A binder for this site had to cover exposed leucine and tryptophan side chains, accommodate the closely spaced positive and negative charges around them, and offer hydrogen-bond partners to the backbone of a neighboring strand. The target was a putative Se/S carrier protein-like domain-containing protein from the Terrabacteria group, and the binder was a nanobody.

Target sequence: MRKKREQLIITFSTTTEAMRMEKFCQGQDLPGRIIPLPSEISAGCGLAWKTDPDQKPVFLEKLRQAGIEWDSMIVLKI

Starting nanobody: QVQLQESGGGLVQAGGSLRLSCTTSGFTVSTHNLSWFRQAPGEEREFVGAIYGGDGTTDYADSVKGRFTISRDNAKNTFYLQMNSLKTEDTAVYYCAKPKNPNGNPRGPKIKYWGQGTQVTVSS

Every structure and every judgment about binding here came from computation, and none from experiment. Residues are numbered sequentially along each chain, without an antibody numbering scheme.

In the starting design, CDR2 placed Tyr52 against target Lys56, Leu60 and Trp70, and paired Asp55 with Lys56. Framework residues Asp62 and Lys65 formed salt bridges with target Arg64 and Glu61, respectively, although each also lay near a like charge. In CDR3, Asn103 and Asn105 made backbone-to-backbone hydrogen bonds with target Met73 and Asp71. Binder Asn105 and Pro106 rested on Trp70, Arg107 lay against Arg64, and Lys110 reached target Ser13 and Asp71. Each variant was made from the best design so far and compared with it.

The first variant, R107E in CDR3, was about as likely to bind as the starting design, by the model. Glutamate still lay against target Arg64 and removed the pairing of positive charges. Arg64 also gained packing from binder Phe47, a salt bridge with Asp59 and a hydrogen bond from the Tyr60 backbone. These contacts did not explain the lack of benefit, and the mutation was not kept.

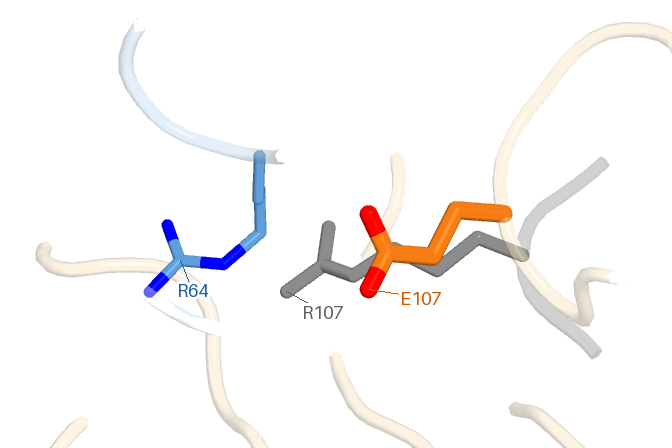
R107E beside target Arg64, with the old side chain in gray, the new one in orange and the target in blue. These views use one predicted model apiece and draw its polar contacts as dashes; the discussion ignores those that don't recur across predictions.

Y52W, in CDR2, made binding less likely in the model. Tryptophan touched the same target residues as tyrosine, Lys56, Leu60 and Trp70, while binder Lys110 switched its salt bridge from target Asp71 to Glu17. The larger ring found no new partner and may have been harder to accommodate against the helix.

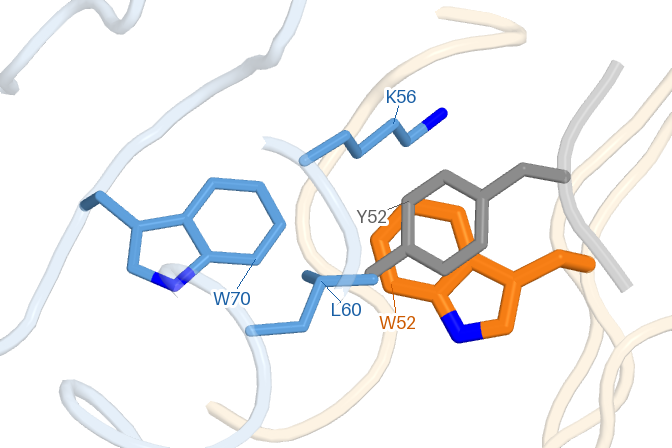
Y52W with target Lys56, Leu60 and Trp70.

With R107T in CDR3, the model judged the nanobody more likely to bind. Threonine kept the packing against target Arg64, which gained contacts with binder Phe47, Asp59 and the Tyr60 backbone. Binder Asp62 lost its salt bridge to Arg64, and Asn105 its hydrogen bond to the target Trp70 backbone. Glutamate had drawn in the same new partners without benefit, so relief of repulsion was probably only part of the reason, and a compact, neutral side chain seemed to fit better. R107T was carried forward.

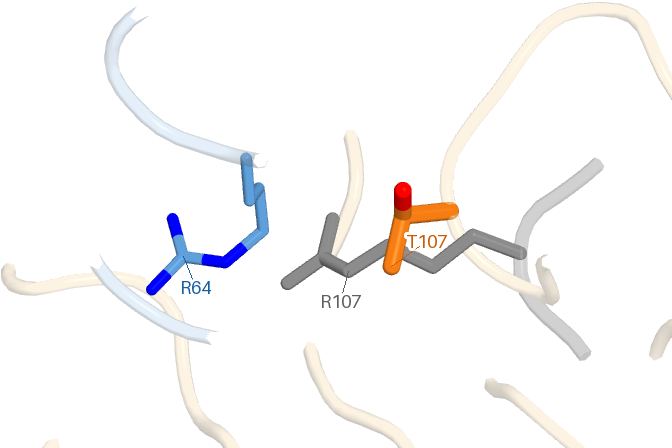
R107T next to target Arg64.

The CDR3 mutation N105S left the design far less likely to bind, by the model. Serine still touched target Trp70, but the backbone hydrogen bond with target Asp71 disappeared. A side chain can influence how its own backbone sits, and serine may have held this part of the loop less well against the strand.

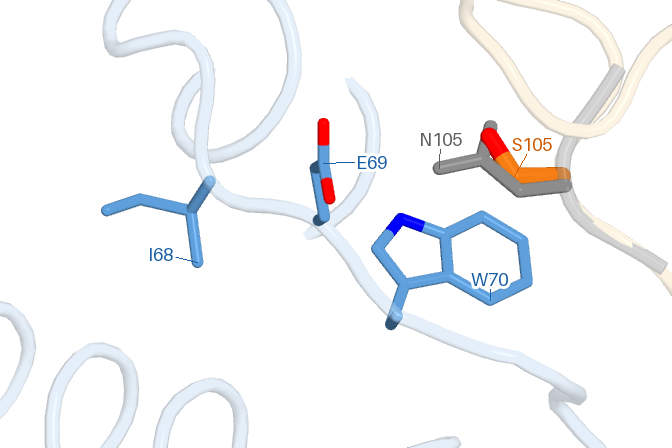
N105S with target Ile68, Glu69 and Trp70.

D55W in CDR2 lowered the modelled likelihood of binding. Aspartate's salt bridge with target Lys56 gave way to tryptophan packing against Lys56 and Val75, and binder Tyr52 lost contact with Lys56. The added nonpolar surface apparently did not make up for the charge pair.

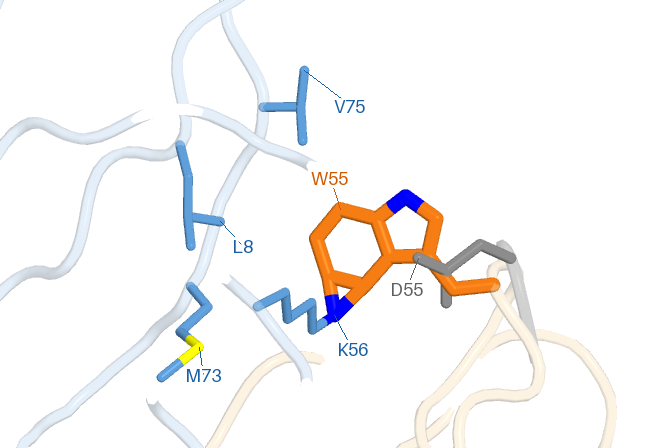
D55W among target Leu8, Lys56, Met73 and Val75.

The variant carrying T107D in CDR3 was much less likely to bind, according to the model. Where threonine had rested against target Arg64, aspartate only grazed it and formed no salt bridge. Binder Lys110 lost its bonds to target Glu17 and the Trp70 backbone and settled against Asp71, while binder Asn105 regained its bond to the Trp70 backbone. A carboxylate is costly to remove from water, and this one probably received little in return.

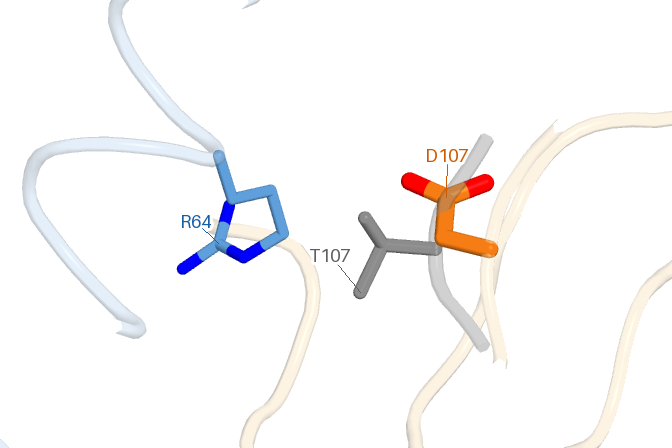
T107D alongside target Arg64.

After N105H in CDR3, predicted binding was far less likely. Histidine preserved the packing on target Trp70 and the backbone bond with Asp71, and added hydrogen bonds to Trp70. Elsewhere, binder Thr107 left target Arg64, binder Lys65 came near that like charge, and binder Lys110 exchanged its bond to the Trp70 backbone for packing on Asp71. The local gains may have come at the expense of the wider fit.

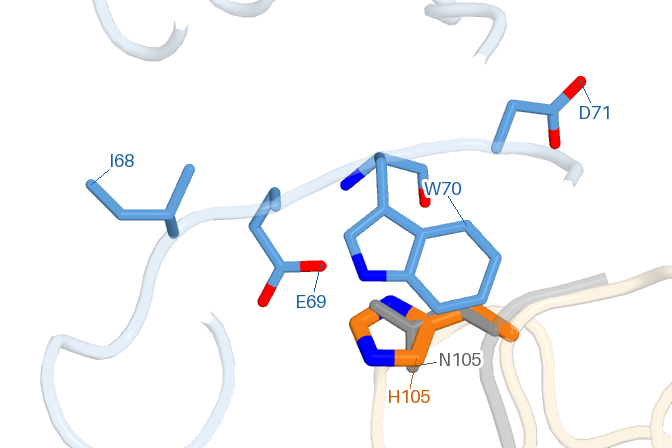
N105H with target Ile68, Glu69, Trp70 and Asp71.

T31R, in CDR1, left the computed likelihood of binding essentially unchanged. Neither threonine nor arginine made lasting contact with the target, and the only difference was that binder Lys110 leaned on target Asp71. Thr31 was retained.

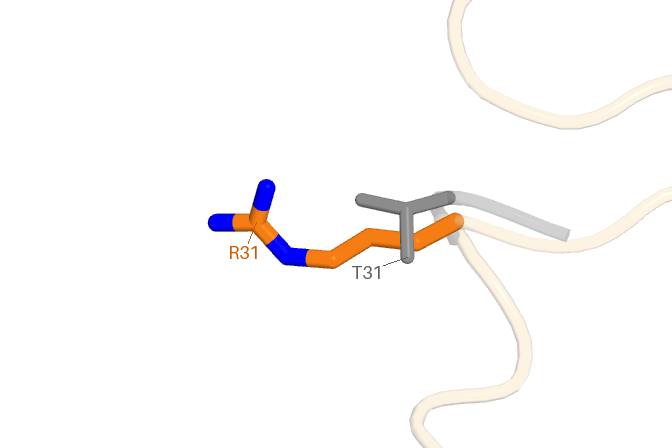
T31R, with no target residue near enough to be drawn.

The model rated the CDR3 variant N105L far less likely to bind. Asparagine had supplied packing against target Trp70 and a backbone bond with Asp71. With leucine, the nanobody could not be placed reliably on the target, so there were no new contacts to interpret.

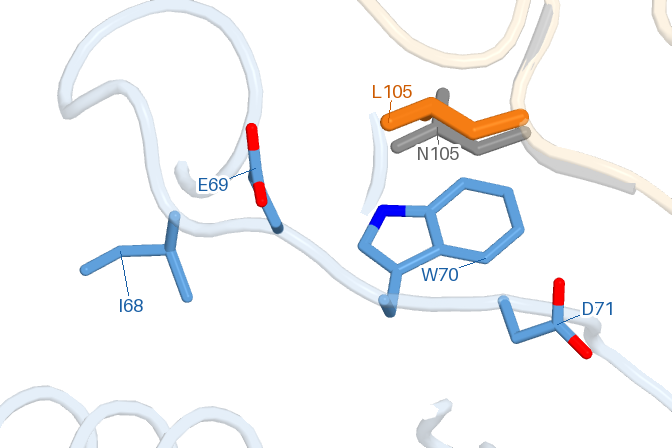
N105L and target residues Ile68 through Asp71.

Y52I in CDR2 raised the likelihood of binding, by the model. Tyrosine had spanned target Lys56, Leu60 and Trp70, whereas isoleucine touched only Leu60. However, binder Thr57 now lay against target Lys56, Pro57 and Leu60, although binder Lys110 lost its bond to the Trp70 backbone. Taken with the tryptophan result, this suggested that less bulk at position 52 let the neighboring part of CDR2 settle onto the helix. Y52I joined R107T in the best design so far.

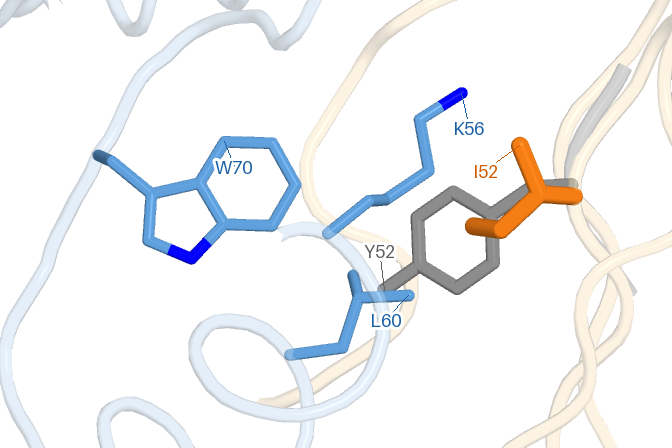
Y52I beside target Lys56, Leu60 and Trp70.

The CDR2 mutation T57I made predicted binding neither more nor less likely. Isoleucine kept threonine's contacts with target Lys56 and Pro57 but not with Leu60, which also lost its packing from binder Asp59. Extra hydrophobicity brought no evident advantage, and threonine stayed.

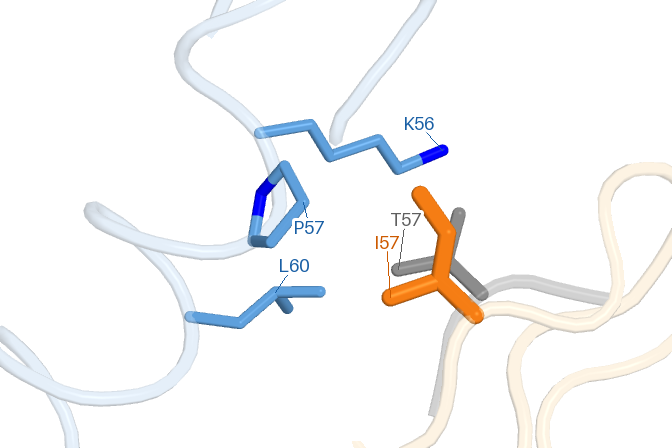
T57I with target Lys56, Pro57 and Leu60.

With D59S, also in CDR2, binding became far less likely in the model. Aspartate had both rested on target Leu60 and formed a salt bridge with Arg64. Serine merely brushed target Glu61 and Arg64, and binder Thr57 lost contact with target Lys56. Unlike the acids tried at position 107, Asp59 appeared well placed to pair with the arginine, which would account for the cost of removing it.

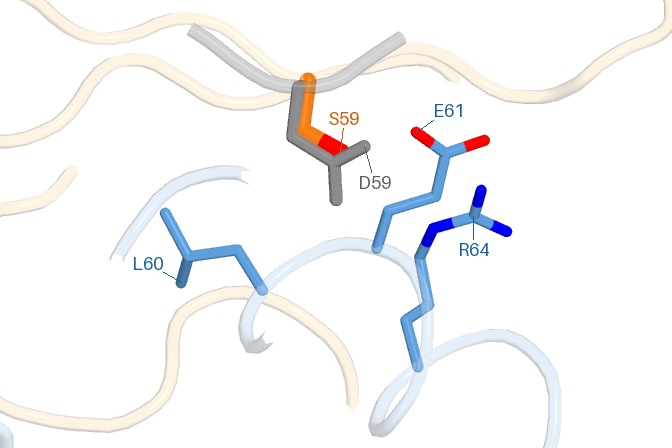
D59S near target Leu60, Glu61 and Arg64.

N33T in CDR1 produced a variant that was more likely to bind, by the model. Neither residue had a persistent target contact. The differences appeared elsewhere: binder Ile52 gained packing and a backbone hydrogen bond with target Lys56, and binder Asn105 recovered its bond to the target Trp70 backbone. The effect was presumably indirect, perhaps through the way position 33 supported the other loops. N33T was carried forward with Y52I and R107T.

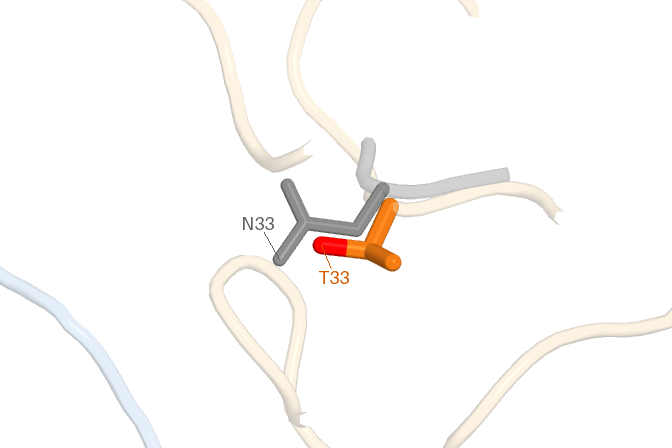
N33T, with no target residue within drawing range.

The model saw little change in the likelihood of binding with N101E in CDR3. Asparagine had hydrogen-bonded to target Asp71, while glutamate only skimmed Asp71 and Ser72. Binder Lys110 gained a salt bridge with Asp71, and binder Asn103 came away from target Ile74. The gain and losses may have cancelled, and the mutation was set aside.

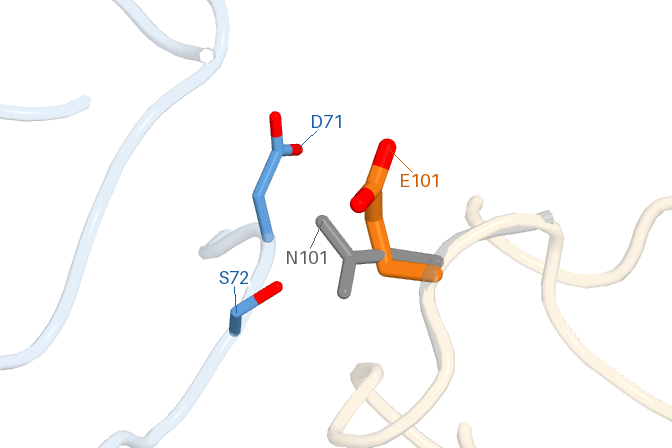
N101E next to target Asp71 and Ser72.

N105M in CDR3 was, by the model, about as likely to bind as the best design so far. Methionine gave up asparagine's hydrogen bonds to the backbone of target Trp70 and Asp71 and lay along Glu69 and Trp70, while binder Lys110 picked up a bond to the Trp70 backbone. The flexible, unbranched chain may have packed well enough to compensate, though the earlier mutations here had been made before Y52I and N33T. Asn105 was kept.

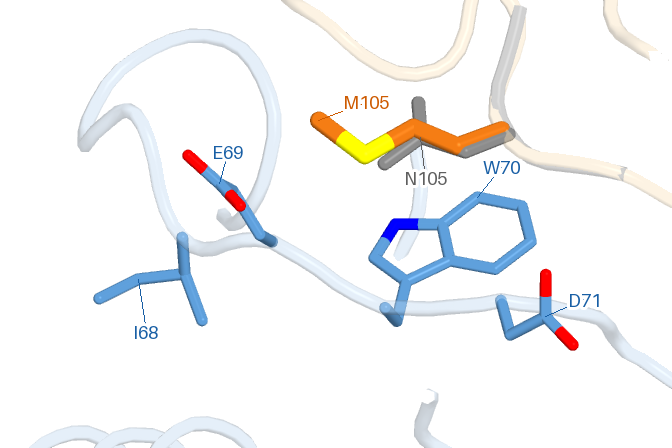
N105M alongside target Ile68, Glu69, Trp70 and Asp71.

At the adjacent CDR3 position, G104R sharply reduced the predicted likelihood of binding. Glycine had made only glancing contact with target Trp70, Asp71 and Ser72. Arginine added packing and a salt bridge with Asp71, and binder Asp62 gained a hydrogen bond to target Gln65. These gains did not explain the result. One possibility was that the loop needed a backbone shape readily available only to glycine.

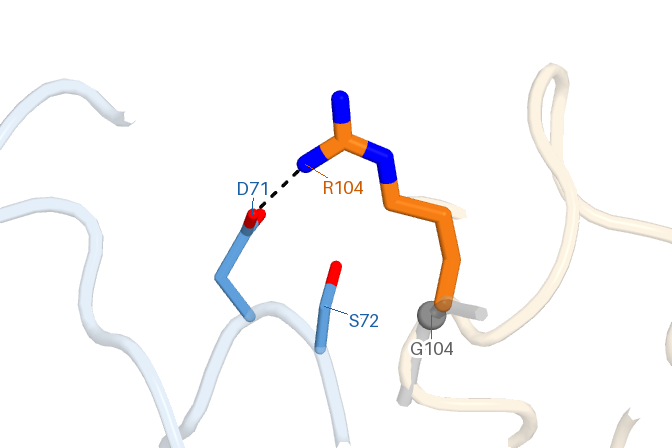
G104R with target Asp71 and Ser72.

G104V, at the same position, was far less likely to bind in the model. Like glycine, valine hardly engaged target Trp70, Asp71 or Ser72. Binder Asn103 lost contact with target Ile74, binder Lys110 moved its salt bridge from Glu17 to Asp71, and binder Asp62 bonded to Gln65. That such different side chains both fared badly supported the idea that the loop depended on glycine's flexibility or small size.

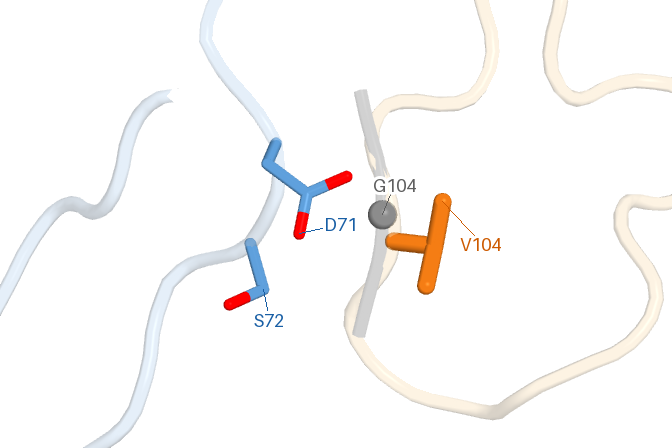
G104V beside target Asp71 and Ser72.

The CDR2 variant T57R came out less likely to bind, by the model. Arginine still touched target Lys56 and Pro57 but no longer Leu60. Isoleucine had lost that contact without penalty, so likelier causes were the positive charge placed near Lys56 or the losses elsewhere: the backbone bond from binder Ile52 to Lys56, and the packing of binder Asn103 on target Ile74.

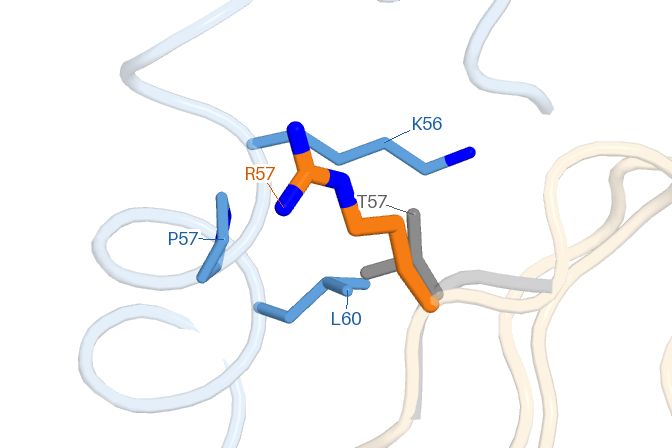
T57R near target Lys56, Pro57 and Leu60.

N105F in CDR3 made modelled binding much less likely. The ring spread across target Leu63, Arg64, Ile68, Glu69 and Trp70, but asparagine's hydrogen bonds to Trp70 and Asp71 were gone. Binder Asn103 also lost its backbone bond with target Met73, and binder Ile52 separated from Lys56. New packing of binder Asn103 on Ser72 and Lys110 on Glu69 did not compensate. Making room for the rigid ring probably disturbed both CDR2 and CDR3.

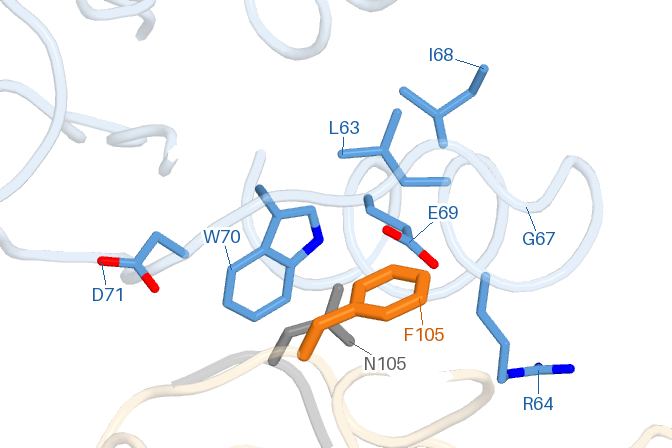
N105F among target Leu63, Arg64 and residues Gly67 through Asp71.

The best design overall combined N33T, Y52I and R107T. By the model, it was far more likely to bind than the starting nanobody, and its interface was predicted with confidence.

Final nanobody: QVQLQESGGGLVQAGGSLRLSCTTSGFTVSTHTLSWFRQAPGEEREFVGAIIGGDGTTDYADSVKGRFTISRDNAKNTFYLQMNSLKTEDTAVYYCAKPKNPNGNPTGPKIKYWGQGTQVTVSS

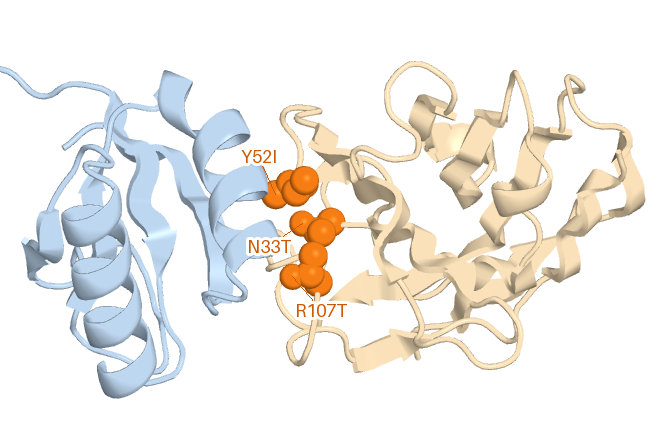
The whole final complex, with the target in pale blue, the binder in pale orange and the side chains changed by N33T, Y52I and R107T as orange spheres.

Along the target helix, the predictions favored compact side chains and well-placed acids. Target Lys56, Pro57 and Leu60 were covered by binder Ile52 and Thr57, with Asp55 supplying a salt bridge to Lys56. Target Arg64 was best served by a salt bridge from Asp59, support from Phe47 and the Tyr60 backbone, and a neutral threonine at 107. Binder Lys65 paired with target Glu61, and threonine at 33 helped without steady contact of its own.

From target Trp70 to Ile74, the predictions favored a CDR3 that paired with the target backbone through Asn103 and Asn105, kept glycine between them, and rested Pro106 on Trp70. Methionine was the only tolerated replacement among those tried at 105. The choices to avoid in the binder were aromatic rings at 52 or 105, tryptophan at 55, arginine at 57, loss of the acid at 59, a side chain at 104, and a charge of either sign at 107. Added contacts alone were a poor guide to predicted binding, and the favored residues appeared to be those that let CDR2 and CDR3 sit against the target together.